# Fitting a nanobody to an S4 domain protein

The surface this nanobody covers is made of a short helix, neighboring strands and the loops around them, with exposed hydrophobic side chains set among charged ones. It belongs to an RNA-binding S4 domain-containing protein from Acuticoccus, and the sequence here may be just one domain of that protein.

Target: MADDATGQRLDKWLCYARFAKTRTVAQALVEGGKVRVNRVKITQPSRTVRTDDVLTIRLPRDVRVVRVIGFSDRRVSPAETAALYVILSDDG

Starting nanobody: QVQLQESGGGLVQAGGSLRLSCVASGRTDGLGAFVWFRQAPGKERKFVAAILGSRTRYAESVKGRFTISRDNAKNTVHLQMNSLKPEDTAVYYCHSNDVARWISYWGKGTQVTVSS

Co-folded model of the target and the binder:
């Protein structure tokens, strides 16, 4: 079980939670200004995200808003992403 | 559609225990992790604990006191809460995502009140 108190680099989290296919793509997403953490645009891929942070992620076809609830030490399967975040951008 | 129904809340003295349950019904095959949140009066909802398969995670404030578990045969998730403190007073919500559909499901909540 990952250490909940320390958080994780934004680029790793985005990759492991499947918002980007690779670390390099995640880094480009962050450096391109596509990610906000708690409403603040973050361009440093190494920025630490922690439990309860809210991320706004601008993807090519979609904007996704999520709340961080977990961390993984590797890229998870699509089903396992449910342990990493809560969906906030759904309209349901 | 998915319905989540919490139960097991109530009034308990500090140091006591409660066991919450969340029953999932409907089209549950797309659900992944189950998460407990709590919301104290005047505060935002905060993460408490999550379970996916055998993996569990806890907020620092509840580690060692709360245990999350899942009974897959009954589509039920439990939160065992021991050594309760007045600070644990909140409405407790059960939550799960359907990531493939990009939908979030919440229960209506169950009140836990811990008296000093």
């Amino acid at each position: 079980m990952a250490d909940d108190a320390t958080g994780q680099r934004l680029d790793k989290w985005l990759c492991y939670a499947r918002f980007a296919k690779t670390r390099t793509v995640a880094q480009a997403l962050v450096e391109g200004g596509k990610v906000r953490v708690n409403r603040v645009k973050i361009t440093q891929p190494s920025r630490t995200v922690r439990t309860d942070d809210v991320l706004t992620i601008r993807l090519p076809r979609d904007v996704r808003v999520v709340r961080v609830i977990g961390f993984s030490d590797r890229r998870v399967s699509p089903a396992e992403t449910a342990a990493l975040y809560v969906i906030l951008s759904d309209d349901g | 559609q998915v319905q989540l129904q919490e139960s097991g809340g109530g009034l308990v003295q500090a140091g006591g225990s409660l066991r919450l349950s969340c029953v999932a019904s409907g089209r549950t095959d797309g659900l992944g992790a189950f998460v407990w949140f709590r919301q104290a009066p005047g505060k935002e909802r905060k993460f408490v604990a999550a379970i996916l398969g055998s993996r569990t995670r806890y907020a620092e404030s509840v580690k060692g006191r709360f245990t999350i578990s899942r009974d897959n045969a009954k589509n039920t998730v439990h939160l065992q809460m021991n050594s309760l403190k007045p600070e644990d007073t909140a409405v407790y919500y059960c939550h799960s995502n359907d990531v493939a559909r990009w939908i979030s499901y919440w229960g209506k909540g169950t009140q836990v009140t811990v008296s000093s």

Every structure and every change in binding described here is computed, and none has been checked by measurement. Residues are numbered sequentially along each chain, without an antibody numbering scheme.

In the starting model, the binder's CDR1 and CDR2 loops meet the target helix around A82 and A83, while CDR3 lies along the target strand from Y85 to I87. Framework residues cover target R67 and I69. Each variant applies one or more swaps to the incumbent, the best design so far.

## 1. I103D and S104F

In CDR3, I103 grazes target I87 and D90, while S104 hydrogen-bonds to the I87 backbone and, through its own backbone, to D90. In this variant, the binder's predicted hold on the target is weaker.

D103 only brushes target I87. F104 rests against target I87, L88 and S89 without serine's hydrogen bonds, which may be a poor trade, though either swap could be responsible.

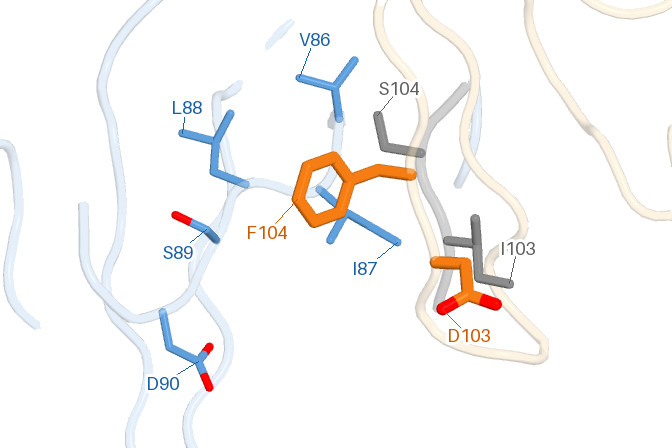
S104F and I103D beside target V86 through D90, with old side chains in gray, new ones in orange and target residues in blue. Here and below, any dashes link polar atoms that lie close in one sampled model; only those that persist from model to model count as bonds in the text.

## 2. R57E, I103T and S104G

R57 in CDR2 forms a salt bridge with target D4 and hydrogen-bonds to target T51 and the I69 backbone. Binder I103 and S104 sit by target I87. The variant shows reduced binding in the prediction.

E57 has no lasting contact, and T103 and G104 only skim the surface. Reversing a charge near an aspartate and giving up hydrogen bonds probably both contribute.

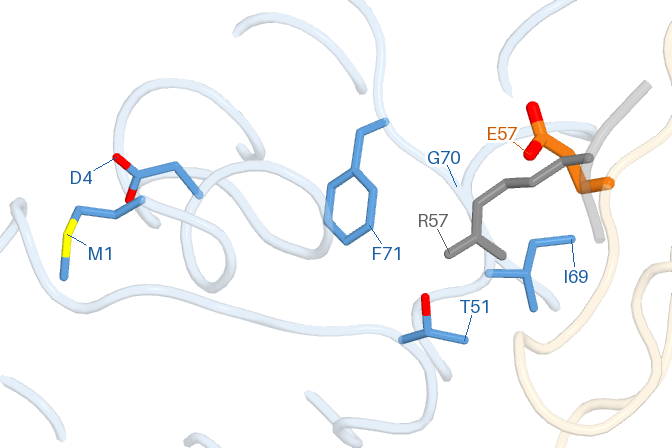
R57E with target D4, T51, I69, G70 and F71.

## 3. N97W and V99S

N97 in CDR3 hydrogen-bonds to the backbone of target Y85 and I87, and binder V99 leans on target A82. If the binder takes on these swaps, its engagement is expected to be severely impaired.

The model finds no reliable placement for the binder, so there are no new contacts to read. Tryptophan may be too bulky to fit against the strand.

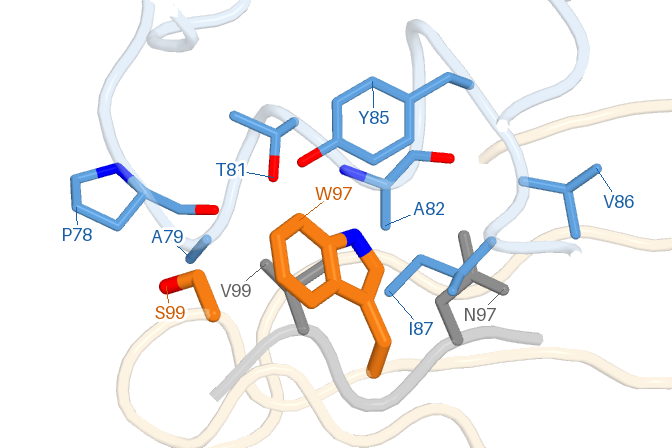
N97W and V99S with target A82, Y85, V86 and I87.

## 4. D29E and I103E

D29 in CDR1 has no consistent target contact, and binder I103 lightly touches target I87 and D90. This variant is predicted to outperform the incumbent, and both swaps carry forward.

E29 still has no steady partner, and E103 merely grazes target I87. The contacts do not explain the gain.

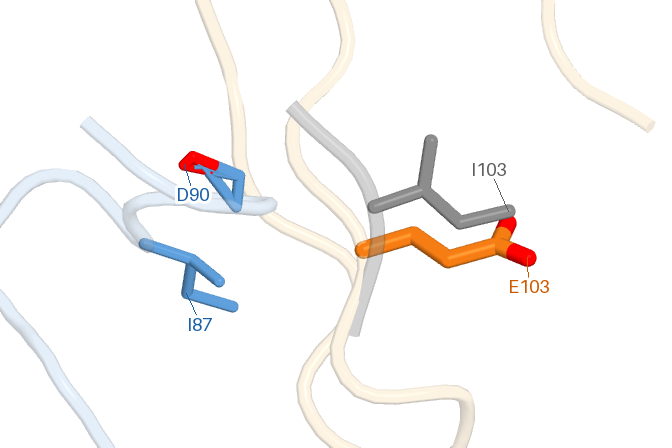
I103E beside target I87 and D90.

## 5. W102N

W102 in CDR3 nestles against target F19, R64, V66, Y85 and I87. With W102N, the binder's modelled hold is much weaker.

N102 reaches only target R64. Elsewhere, binder R45 loses its backbone hydrogen bond to target R67, and binder E44 comes near the like-charged target D52. This lone swap suggests that the largely hydrophobic patch needs a broad ring, which a small amide cannot replace.

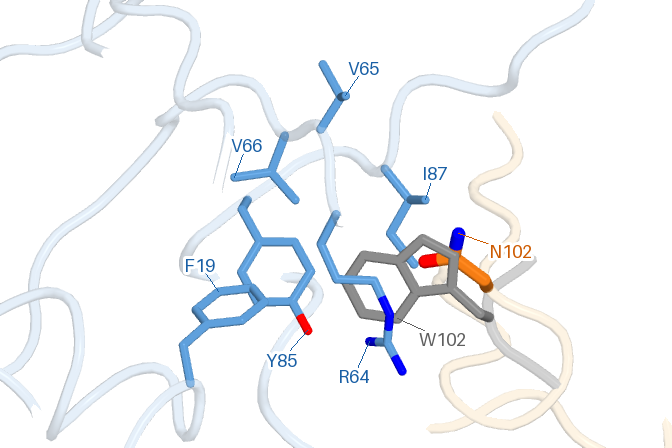
W102N among target F19, R64, V66, Y85 and I87.

## 6. N97Q

In the incumbent, N97 touches target A82 and I87 and hydrogen-bonds to the Y85 backbone. The N97Q variant shows improved predicted binding and becomes the incumbent.

Q97 bonds to the backbone of both target Y85 and I87 and lies against V86. The binder shifts, losing CDR1 backbone bonds to target A79 while its F47 gains one to target D52. Glutamine's extra methylene plausibly lets the same amide reach the strand more comfortably.

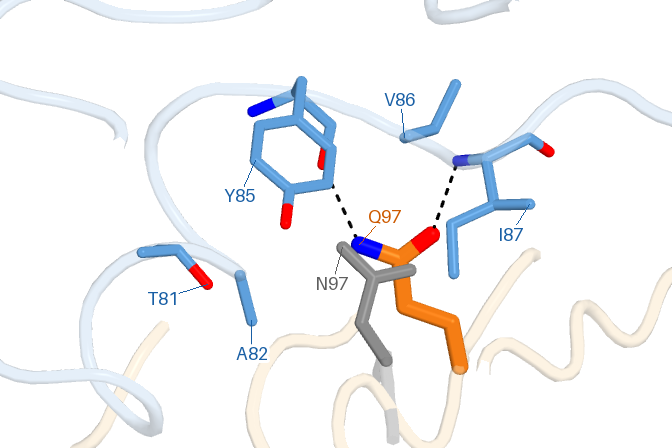
N97Q with target A82, Y85, V86 and I87.

## 7. L52V, Q97Y and V99L

L52 in CDR2 rests on target E80 and A83. Binder Q97 holds the target strand, and V99 touches target A82. With these swaps, engagement is predicted to suffer badly.

The binder docks differently: V52 meets target D90, Y97 meets target V54, V65 and L88, and L99 meets target V65 and S89. As in variant 3, an aromatic at 97 may disrupt the original fit, though neither variant isolates it.

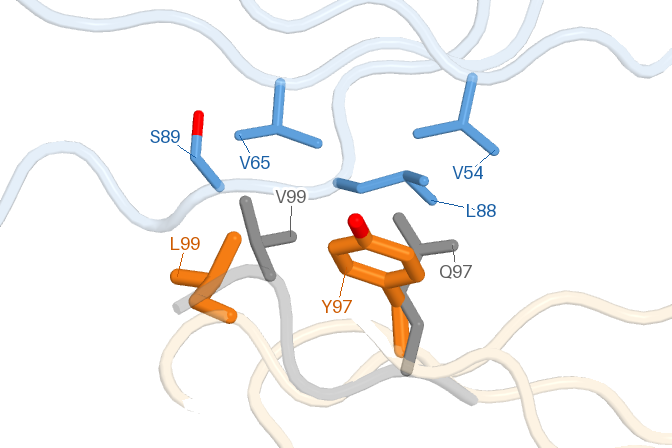
Q97Y and V99L near target V54, V65, L88 and S89, with the old binder laid onto the new pose.

## 8. V35I and L52V

V35 in CDR1 contacts target I69, and binder L52 covers target E80 and A83. The computed result falls far below the incumbent.

I35 now meets target V86, and V52 trades target E80 for A82. Binder F37 loses target I69, and R57 loses its bond to target T51. Even these conservative changes in shape seem to unsettle neighboring contacts.

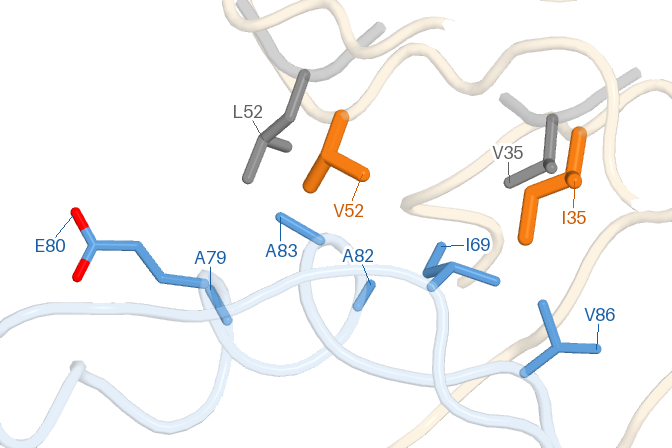
L52V and V35I with target I69, E80, A82, A83 and V86.

## 9. E103I

This swap restores the starting residue at a CDR3 position where glutamate just brushes target I87. The predicted hold is essentially unchanged, so the incumbent keeps E103.

I103 makes the same glancing contact. The position appears indifferent to this choice, which hints that D29E mattered in variant 4 without proving it.

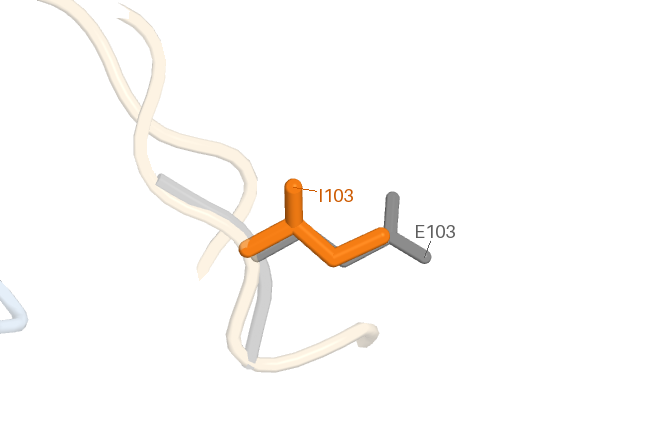
E103I, with no target residue close enough to be drawn.

## 10. A33T and W102E

A33 in CDR1 sits against target A82, and binder W102 covers the patch around target F19 and Y85. The variant shows reduced computed binding.

T33 adds a hydrogen bond to the target A82 backbone. E102 gives up the ring's packing and puts a negative charge near target D62. Given variant 5, losing tryptophan is the likelier cause.

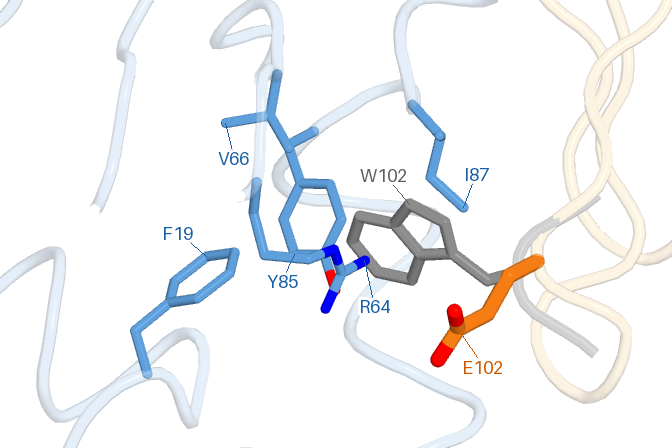
W102E with target F19, R64, V66, Y85 and I87.

## 11. H95K

H95, at the base of CDR3, lies against target V86. If the binder takes on H95K, its engagement is expected to drop sharply.

K95 keeps that contact and adds a hydrogen bond to the target I87 backbone. However, binder F37 loses target I69, and R57 loses its bond to target T51. Those losses, perhaps with the cost of burying a charge, may outweigh the new bond.

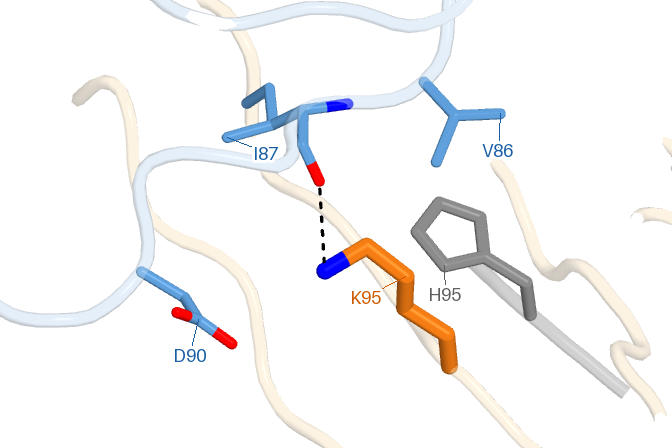
H95K beside target V86, I87 and D90.

## 12. A33P and R57K

Binder A33 touches target A82. R57 hydrogen-bonds to target T51 and the I69 backbone while lying along G70 and F71. This variant is predicted to trail the incumbent by a wide margin.

P33 still touches target A82, but K57 makes only faint contacts. Lysine keeps the charge yet lacks arginine's flat, multi-donor head, so charge alone seems insufficient. Proline may also strain CDR1.

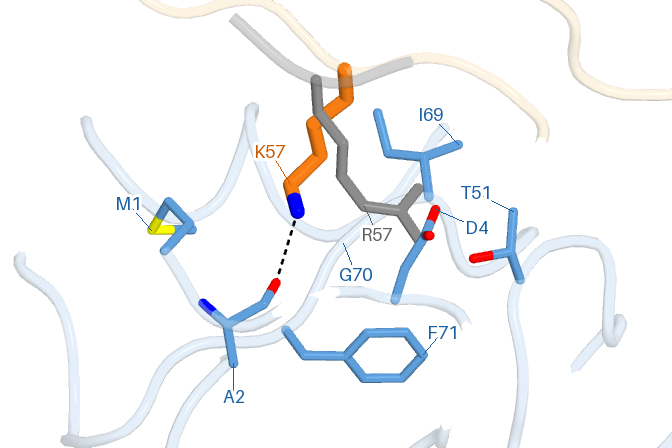
R57K with target D4, T51, I69, G70 and F71.

## 13. G32K, L52F and E103I

G32 in CDR1 has no stable contact, binder L52 rests on target E80 and A83, and E103 skims target I87. In this variant, the predicted hold is stronger, and all three swaps enter the incumbent.

F52 extends its coverage of the target helix to A79, which K32 also brushes. Binder W102 gains a hydrogen bond to target S89, and the S104 backbone gains one to target D90. Broader packing by phenylalanine is a plausible explanation, though the credit cannot be separated.

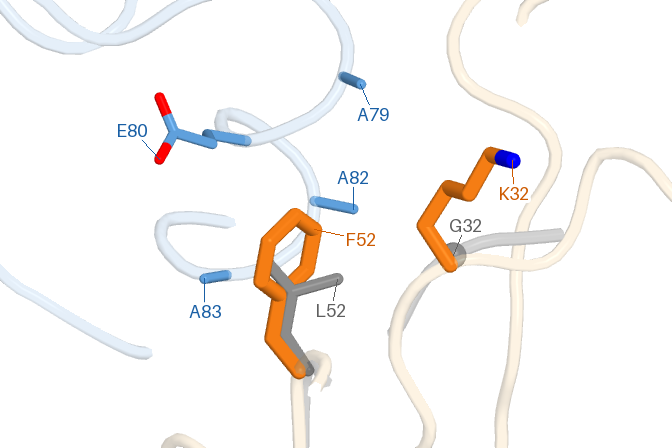
L52F and G32K against target A79, E80, A82 and A83.

## 14. A33T, R57W and V99Y

Binder A33 and V99 both touch target A82. R57 now forms a salt bridge with target D3 alongside its bonds to T51 and I69. The variant shows greatly reduced binding in the model.

T33 bonds to the target A82 backbone, and Y99 meets target T81 and Y85. W57 keeps the bond to target I69 but loses D3 and T51. That broken polar network may explain part of the drop.

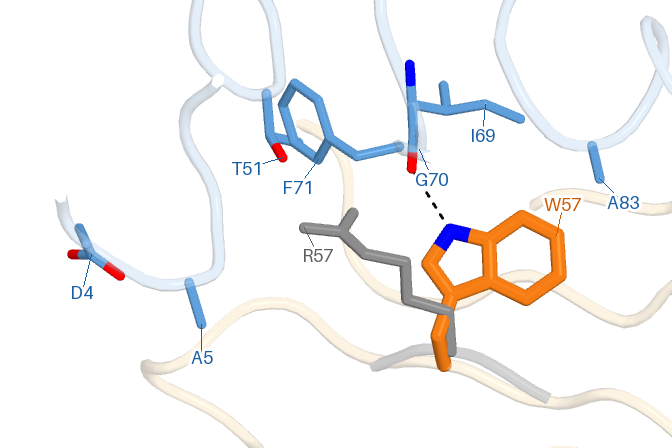
R57W with target T51, I69, G70, F71 and A83.

## 15. V35I and F52N

Binder V35 lightly touches target I69 and V86, while F52 spans target A79, E80 and A83. With this pair, engagement is expected to be strongly impaired.

Both new side chains make only marginal contacts, and binder W102 loses target S89 and D90. Asparagine probably covers the helix poorly. V35I is also suspect, since binder F37 loses target I69 just as in variant 8.

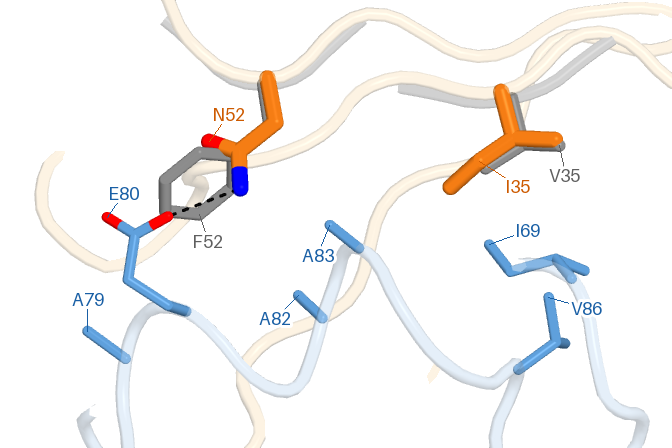
F52N and V35I with target I69, A79, E80, A83 and V86.

## 16. F52K and W102S

Binder F52 covers the target helix, and W102 fills the patch around target F19, V66 and Y85. The variant is computed to perform far worse than the incumbent.

No dependable binding arrangement emerges. Replacing both aromatics with polar side chains probably removes too much hydrophobic packing.

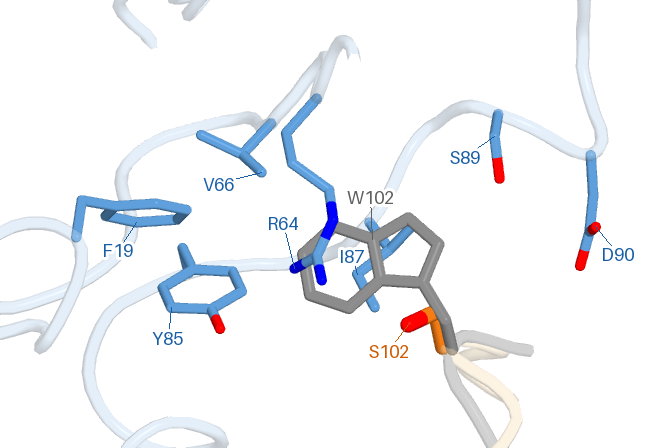
W102S with target F19, R64, V66, Y85, I87, S89 and D90.

## 17. S104T

Binder S104 touches target I87, hydrogen-bonds to its backbone and uses its own backbone to bond to target D90. In the S104T variant, the predicted hold is weaker.

T104 still touches target I87 but loses those bonds, and binder W102 lets go of target S89 and D90. Threonine retains a hydroxyl, so its extra methyl probably disturbs the local geometry.

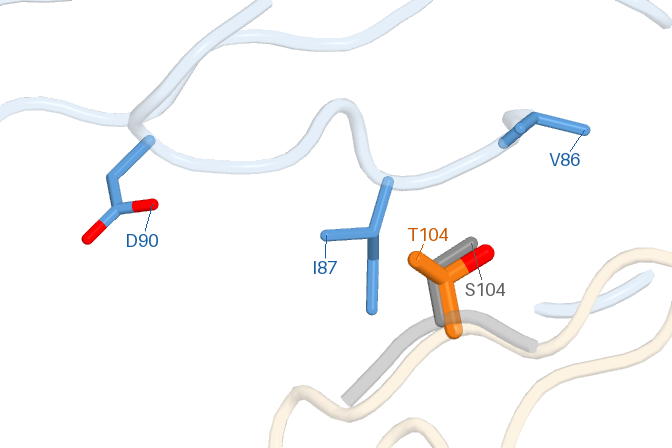
S104T beside target V86, I87 and D90.

## What this target wants from a binder

The best design is variant 13, which carries D29E, G32K, L52F and N97Q, with position 103 back at isoleucine. It is predicted to bind far better than the start, and its interface is modelled with confidence.

Final nanobody: QVQLQESGGGLVQAGGSLRLSCVASGRTEGLKAFVWFRQAPGKERKFVAAIFGSRTRYAESVKGRFTISRDNAKNTVHLQMNSLKPEDTAVYYCHSQDVARWISYWGKGTQVTVSS

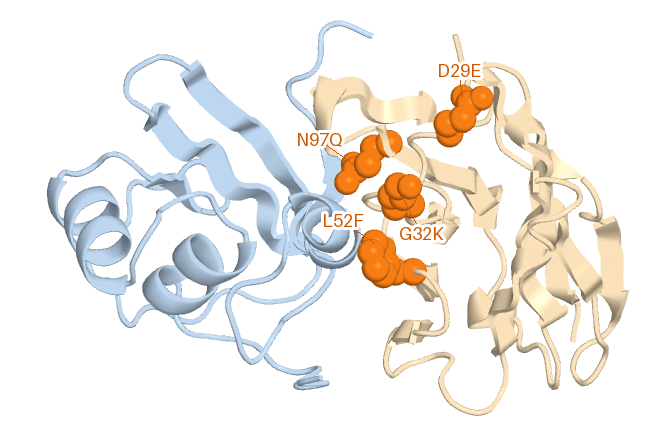
The final complex, with the target in pale blue, the binder in pale orange and side chains that differ from the start as orange spheres.

The predictions favor aromatic cover: tryptophan at binder position 102 for the patch around target F19, V66 and Y85, and phenylalanine at 52 for the helix. They also favor well-placed hydrogen bonds, with glutamine at 97 and serine at 104 engaging the target strand's backbone, and arginine at 57 linking target D3, T51 and I69.

Around these, the favored binder keeps H95 against target V86 and framework F37 and F47 over target I69. Position 103 accepts either isoleucine or glutamate, while the contributions of E29 and K32 remain unclear.

Single swaps argue against asparagine at 102, lysine at 95 and threonine at 104. Combined swaps argue, less directly, against aromatics at 97, small or polar residues at 52, isoleucine at 35 and replacing R57. On this surface, the predictions favor preserving the surrounding fit over adding an isolated hydrogen bond.